# Substitutions at the interface of an antibody Fv with Q0ATU2

The binding site on the target, the protein with UniProt accession Q0ATU2, posed a problem of mixed chemistry. Flexible arginines and lysines lay alongside hydrophobic strand residues and polar loop backbone, so a binder had to cover nonpolar surface while compensating the polar groups it removed from water.

Target sequence: MLDKKARIRTSREYRNVFEKGKRLSGRFLIIYYVENALDNNRFGFITNKKIGMAVIRNRIKRQLRAIVREYQGQVKNKHDIVLVARAGIGKSSFEGMEKDYIAIMKKAGLFARNANKID

Starting Fv: VH: QVQLVQSGAEVKKPGSSVKVSCKASGYTFTSYYMHWVRQAPGQGLEWIGYINPSTGYTEYNQKFKDKATITADESTNTAYMELSSLRSEDTAVYYCARTDEWLGYMDVWGQGTLVTVSS VL: DIQMTQSPSTLSASVGDRVTITCSASSSISYMHWYQQKPGKAPKLLIYDASSLESGVPARFSGSGSGTEFTLTISSLQPDDFATYYCQQYNSYPLTFGQGTKVEVK

In silico complex, binder last:
């Protein structure tokens, strides 16, 4: 479970990442990311209504939070990062989302070379 | 019902300016970004820029940054685009379109405003 | 800027034909949409995120592709499908559209 300070909380915070950040797409996810002025990372999650009913969107958000929590110790600090679910994510497995997240984060250069996995 | 209703056609002389309006209804105006897209006669679509209606933040295609000024008025749920120093090549239909900023599809379009610039 | 190039520019077809339109990006993209436009009308979102149908779009429309090559397919062309089709990338600003593919009666 992500700590409260590791969460993007307000609409303004989310839109700052969209407006000022970089964007990279994977098979199931898009990440937006920007440096912040904090000493920690913050994560946000977007699931569009076109993905499905609220119960499906909430399940996807919980799965993405679990993935982020597992790898958060490997992420370079001082970034706001928003994970956006793509339209096809409802057909993915947890493992598929996880592999996609890892690939995108490596491509973005957001994993530290010597960071250890928290779990 | 989600609608975008644009102001009527304009006939303008070279060197003048025009301000096109786009009134939104049926949704929360500040929850979506508003884009402007032009289509010259017999031509394809060109993206002009967008506005975040809640803050007034704008992003422009560099081709149009000295030609177009995009604004929004929350109190009337209306976006505007002003075109300055009109030339004959600015003759086009101008569309407003809302987008989910994260996924970037333009799911609702205005009916278009024909701006004719003639000597 | 990412250029989007559609092929063909014009396509003549008959009702019942299978129609395929391609869109090529000047660099690798993973995020794009398709629009349909009829004469005198605004564009209408048809397919988002390469392969997902917008609400109310008939199942005869499909989209596929990745990287630099994307396709829009109409499995059995109907009279309502004679229109111009545009692809649009959302990978980077400025947003860019293909030049359009006009599907017209043979």
């Amino acid at each position: 479970m992500l700590d409260k300070k590791a969460r993007i909380r307000t609409s303004r915070e989310y839109r700052n990442v969209f407006e000022k950040g970089k964007r990279l797409s994977g098979r199931f996810l898009i990440i937006y990311y920007v440096e912040n002025a904090l000493d920690n990372n913050r994560f946000g999650f977007i699931t569009n209504k076109k993905i499905g009913m609220a119960v499906i969107r909430n399940r996807i958000k919980r799965q993405l939070r679990a993935i982020v929590r597992e790898y958060q110790g490997q992420v370079k600090n001082k970034h706001d990062i928003v994970l956006v679910a793509r339209a096809g994510i409802g057909k993915s497995s947890f493992e598929g989302m996880e592999k996609d997240y890892i690939a995108i984060m490596k491509k973005a250069g957001l994993f530290a070379r010597n960071a250890n996995k928290i779990d | 019902q989600v609608q975008l209703v644009q102001s009527g056609a304009e006939v303008k002389k070279p060197g003048s300016s025009v301000k096109v309006s786009c009134k939104a209804s049926g949704y929360t105006f500040t929850s979506y970004y508003m884009h402007w897209v032009r289509q010259a006669p017999g031509q394809g679509l060109e993206w002009i820029g967008y506005i975040n209606p809640s803050t007034g933040y704008t992003e422009y295609n560099q081709k149009f940054k000295d030609k177009a000024t995009i604004t929004a008025d929350e109190s009337t749920n209306t976006a505007y685009m002003e075109l300055s120093s009109l030339r004959s090549e600015d003759t086009a239909v101008y569309y407003c379109a809302r987008t989910d900023e994260w996924l970037g599809y333009m799911d609702v379009w205005g009916q278009g405003t024909l701006v004719t610039v003639s000597s | 800027d990412i250029q989007m190039t559609q092929s063909p520019s014009t396509l003549s077809a008959s009702v019942g034909d299978r129609v395929t339109i391609t869109c090529s990006a000047s660099s690798s993209i993973s995020y794009m949409h398709w629009y349909q436009q009829k004469p005198g009308k605004a564009p209408k979102l048809l397919i988002y995120d390469a392969s997902s149908l917008e609400s109310g779009v008939p199942a005869r429309f499909s989209g596929s592709g990745s990287g630099t090559e994307f396709t829009l397919t109409i499995s059995s062309l109907q009279p309502d499908d004679f229109a111009t089709y545009y692809c649009q990338q959302y990978n980077s600003y400025p947003l860019t559209f293909g030049q359009g593919t006009k599907v017209e009666v043979k």

All structures and changes in binding were computed from modelled complexes, not measured. Each variant was compared with its parent, the best design at that point. Binder residues carry the prefix VH or VL, and unprefixed residues belong to the target. Numbering is sequential along each chain.

In the starting model, VH W102 lay against Y14, F18, Y32, I46, V82 and V84. Around it, salt bridges joined VH E101 to R15, VL D49 to R86 and VL E54 to K50.

## CDR-H3 and the surface around V84

Variant 1 combined VH L103Y with VL D49E, and the modelled interface deteriorated. The tyrosine kept the leucine's contacts with N48 and V84 and added a hydrogen bond to the A85 backbone. The longer VL E49 still paired with R86 but lost the aspartate's bond to the A87 backbone. Elsewhere, VH T30, VH S31 and VH Y33 lost contacts with R15. These losses may have outweighed the gain, and the starting design remained the parent.

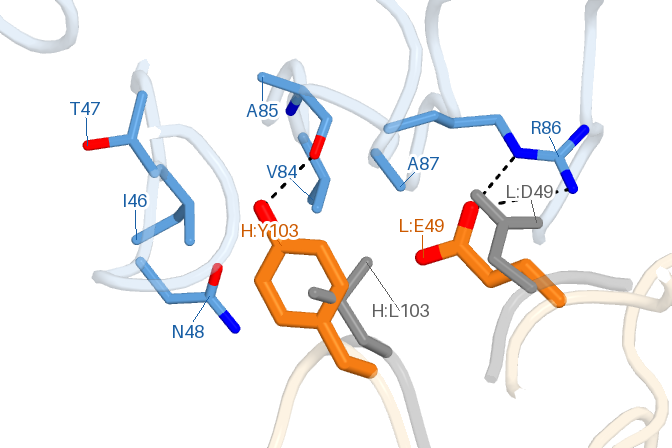
VH L103Y and VL D49E near target V84, A85, R86 and A87, with old side chains in gray, new ones in orange and target residues in blue. The close-ups each come from a single predicted structure, whose polar contacts are dashed; the discussion ignores those that don't recur across predictions.

Variant 2 carried VH T30D, VH E59R and VH L103Y, and the modelled interface improved greatly. VH Y103 again bonded to the A85 backbone, and its ring also reached I46. VH R59 formed a hydrogen bond to the E19 backbone, where the glutamate had made no stable contact, while VH D30 simply preserved a backbone bond to R15. The tyrosine and arginine were plausible contributors, although their effects were not separated. All three substitutions were carried forward.

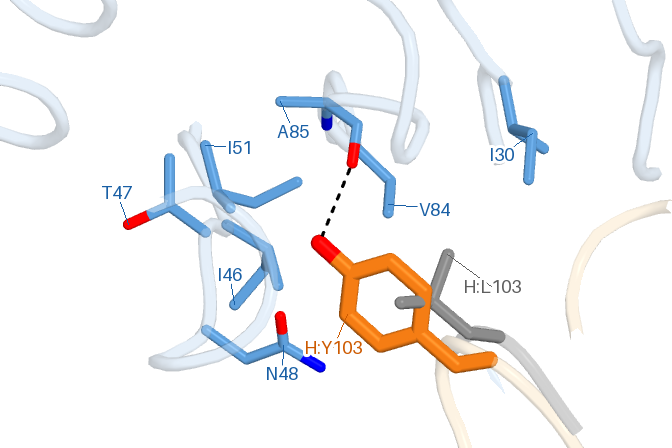
VH L103Y among target I46, N48, V84 and A85.

With VH Y103L and VL S92Y in variant 3, the modelled interface deteriorated. The restored leucine gave up I46 and the A85 hydrogen bond. VL Y92 found no lasting partner where the serine had grazed R23, and neighbouring VL N91 lost its backbone bond to that arginine. The result was consistent with a useful role for VH Y103, though either substitution could have caused the decline. The parent was retained.

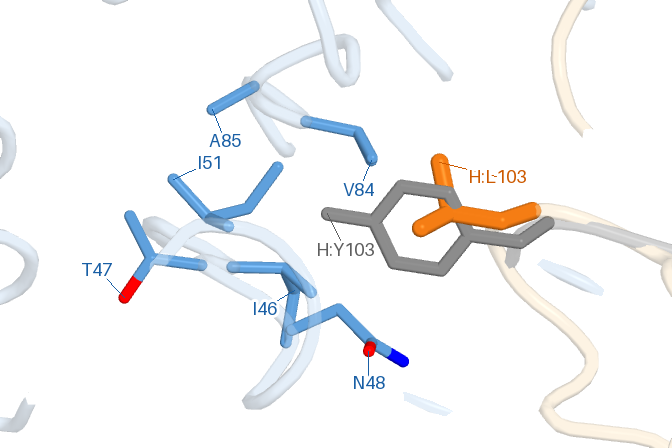
VH Y103L beside target I46, N48, V84 and A85.

## The VL loops facing R23, K50 and A87

Variant 4 introduced VL S30W and VL Y90G, whereupon the modelled interface deteriorated sharply. The tryptophan spread over R23, L24, S25 and I30, but the serine's hydrogen bond to S25 and its backbone bond to R86 disappeared. VL G90 retained neither the tyrosine's packing nor its backbone bond with R23, and several VH contacts with R15 were also lost. Adding bulk to one loop while removing it from another may have shifted the whole Fv. Neither substitution was kept.

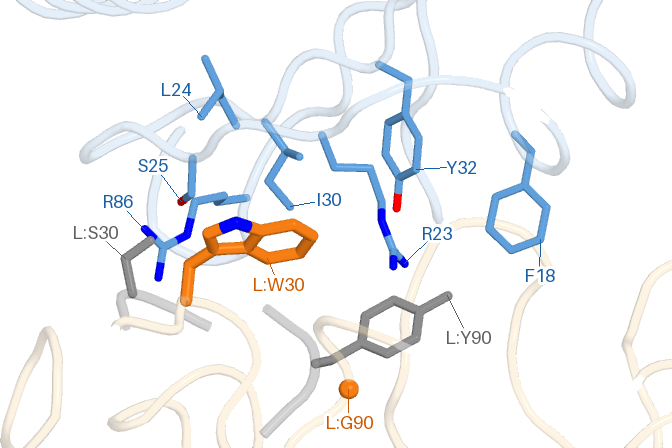
VL S30W and VL Y90G with target R23, L24, S25, I30 and R86.

VL S52Y and VL S92D, in variant 5, left the modelled interface essentially unchanged. Whereas the serine had only brushed A87, VL Y52 rested on A87 and G88 and bonded to the G88 backbone. VL D92 stayed at the fringe of R23. The gains may have been offset, since VL D49 lost its hold on A87 and VL Y90 its backbone bond to R23. The parent stood.

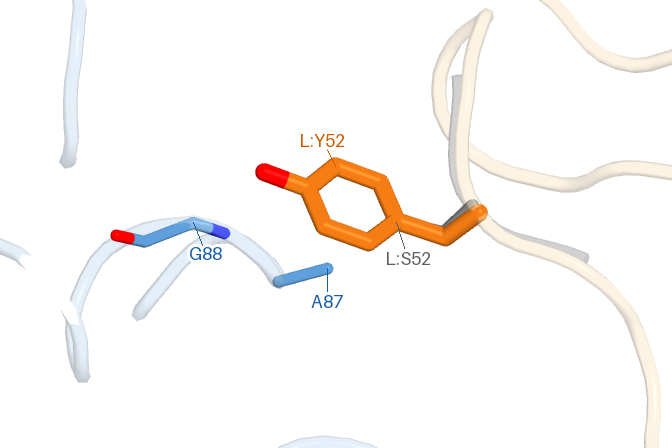
VL S52Y beside target A87 and G88.

Variant 6 joined VL S52Y and VL S92D to VH D30T and VL E54D, and the modelled interface improved slightly. VL Y52 again covered A87 as VL D49 withdrew from it. The shorter VL D54 maintained the K50 salt bridge, VH T30 kept the backbone bond to R15, and VL D92 remained marginal. The contacts did not explain the advantage over variant 5. This design became the parent.

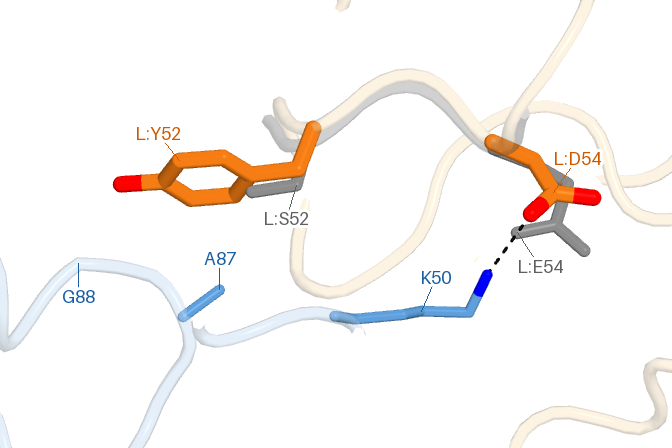
VL S52Y and VL E54D with target K50, A87 and G88.

## The K50 salt bridge and sites across both chains

In variant 7, VH T99A and VL D54E made no appreciable difference to the modelled interface. Neither threonine nor alanine at VH 99 engaged the target consistently, and either acid at VL 54 paired with K50. The flexible lysine could probably accommodate both lengths. The parent was kept.

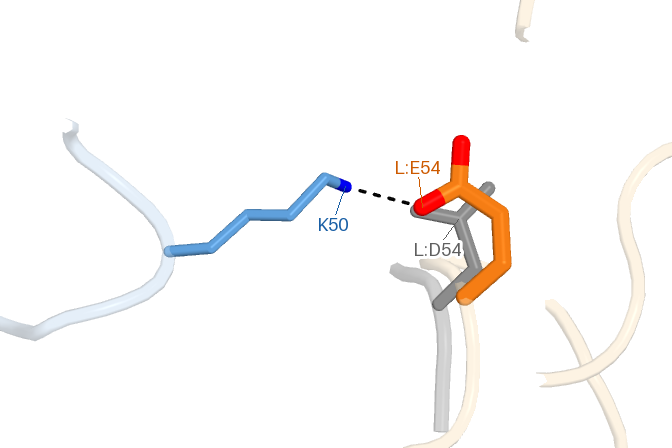
VL D54E opposite target K50.

Variant 8 paired VH Y57F with VL D54E, and the modelled interface held steady. Phenylalanine lay against E19 as tyrosine had, and the K50 salt bridge persisted, suggesting that the hydroxyl at VH 57 contributed little. Neither substitution was adopted.

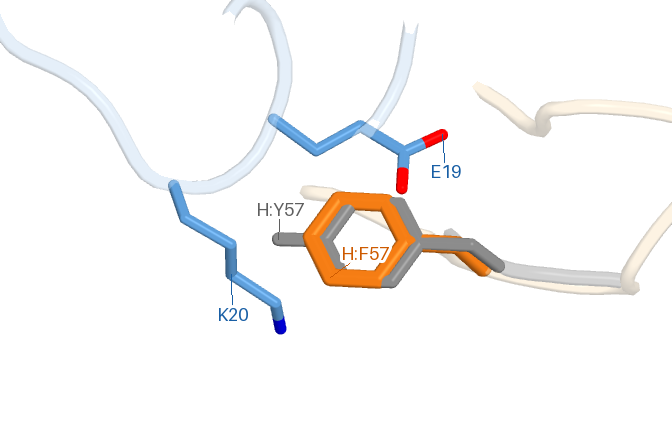
VH Y57F beside target E19 and K20.

Variant 9 paired VH Y103F with VL D54E, and the modelled interface deteriorated slightly. The ring still contacted I46, T47, N48 and V84, but the parent's hydrogen bonds to the I46 and A85 backbones were gone. Because VL D54E kept its salt bridge and had appeared in neutral variants, the missing hydroxyl was the likelier cause. Backbone groups covered by a ring generally benefit from a polar partner. VH Y103 stayed, with the rest of the parent.

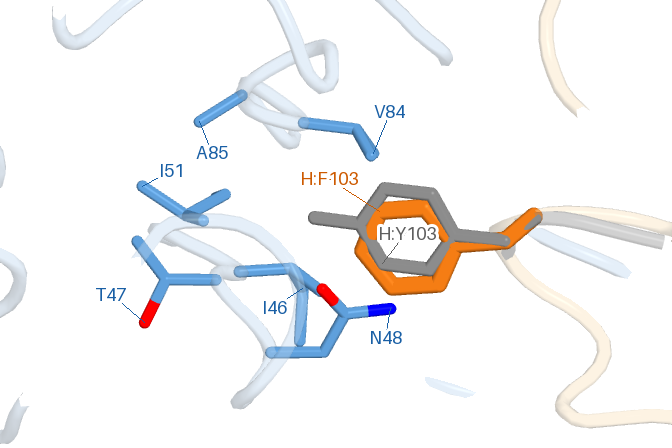
VH Y103F among target I46, T47, N48, V84 and A85.

When variant 10 combined VL S28E with VL D54E, the modelled interface was comparable to the parent's. VL E28, like the serine, made no persistent contact, and the K50 pairing survived. An extra negative charge without a partner apparently offered little, even against this basic target, and the variant was set aside.

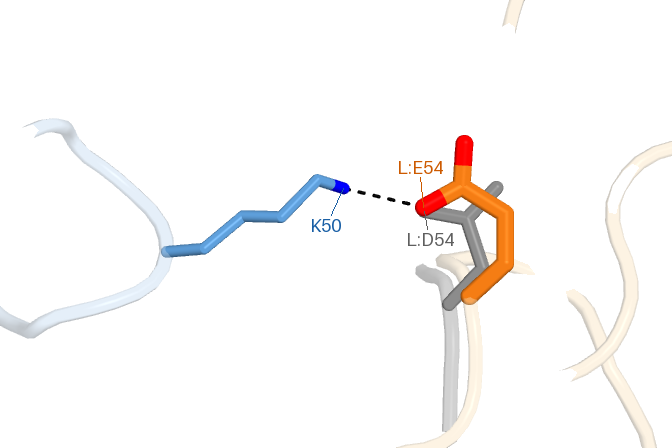
VL D54E and target K50.

Variant 11 contained VL D54E, VL Y93T and VL L95Y, and the modelled interface neither improved nor deteriorated appreciably. VL T93 lost the tyrosine's glancing contacts with F18 and R23, VL Y95 came just within reach of F18, and K50 remained paired. New VH packing against K20, R15 and A85 may have balanced losses at N48 and R23. The parent was unchanged.

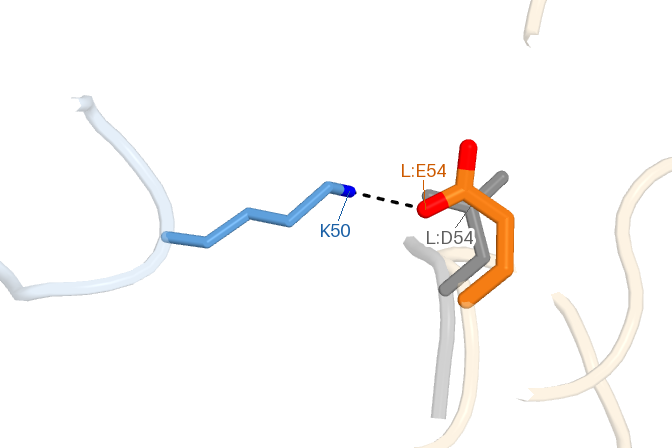
VL D54E next to target K50.

## The R15 helix and the CDR-L1 edge

With VH S54E, VL S30G and VL L95Y in variant 12, the modelled interface improved slightly. The serine at VH 54 had scarcely reached R15, whereas glutamate formed a salt bridge with it and a hydrogen bond to S11. Adjacent VH T55 also met R12. VL G30 lost the serine's bond to S25 but preserved the backbone bond to R86, and VL Y95 again skimmed F18. The new charge pair was a plausible explanation, though it was not tested alone. All three substitutions entered the parent.

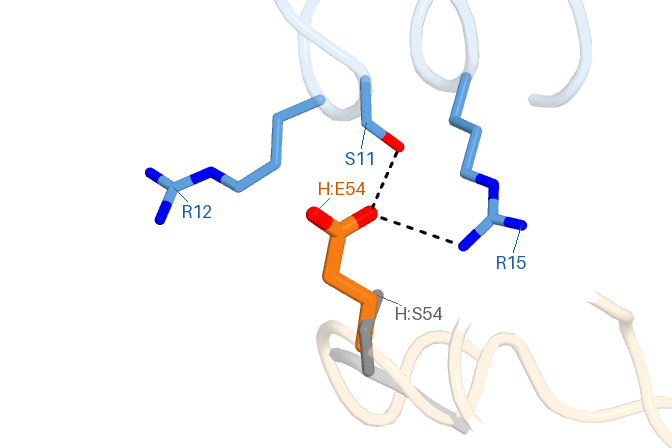
VH S54E with target S11, R12 and R15.

The single substitution VH S31Y in variant 13 left the modelled interface much as it was. Both residues bonded to R15 through their backbone, and the ring added no contact of its own, which probably accounted for the indifference. The serine was retained.

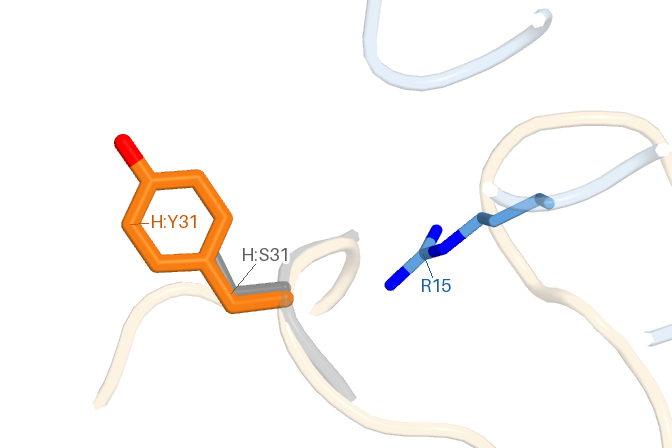
VH S31Y beside target R15.

Variant 14 carried VL G30K alone, with no clear change in the modelled interface. Lysine kept the backbone bond to R86, leaned against S25 and bonded to its backbone. Elsewhere, contacts with R23 rearranged and some packing against F18 and K20 was lost. The added contacts brought no net predicted benefit, and the glycine stayed.

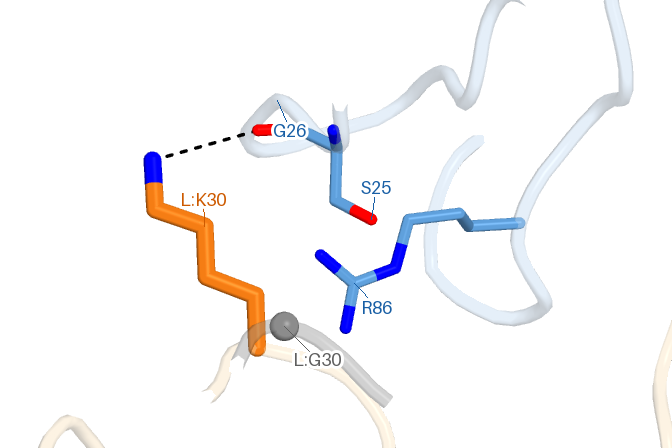
VL G30K near target S25, G26 and R86.

## The interface as a whole

Variant 12 was the best design overall, with a confidently modelled interface that had improved greatly over the start. It carried VH S54E, VH E59R and VH L103Y, together with VL S30G, VL S52Y, VL E54D, VL S92D and VL L95Y.

Final Fv: VH: QVQLVQSGAEVKKPGSSVKVSCKASGYTFTSYYMHWVRQAPGQGLEWIGYINPETGYTRYNQKFKDKATITADESTNTAYMELSSLRSEDTAVYYCARTDEWYGYMDVWGQGTLVTVSS VL: DIQMTQSPSTLSASVGDRVTITCSASSSIGYMHWYQQKPGKAPKLLIYDASYLDSGVPARFSGSGSGTEFTLTISSLQPDDFATYYCQQYNDYPYTFGQGTKVEVK

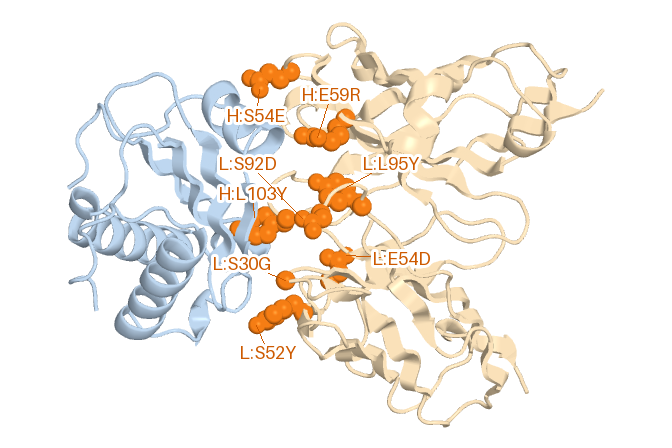
The whole final complex, with the target in pale blue, the binder in pale orange and side chains that differ from the start as orange spheres.

The predictions favored an aromatic CDR-H3 surrounded by well-placed polar partners. VH W102 covered the hydrophobic patch, although it was never varied. At VH 103, the evidence pointed to tyrosine, whose ring could lie against I46 and V84 while its hydroxyl reached the target backbone. In the best design, acids at VH 54 and VH 101 met R15, VL D49 met R86, and VH R59 reached the E19 backbone. Either acid at VL 54 served for K50.

The predictions gave little reward for charge without a partner, or for enlarging VH 31 and VL 30, which bonded through their backbones. They disfavored the combinations that lengthened VL D49, returned VH 103 to leucine or, most strongly, placed tryptophan at VL 30 while removing the ring of VL Y90. Each of these sacrificed hydrogen bonds involving backbone atoms, which suggested preserving such bonds when adding new packing.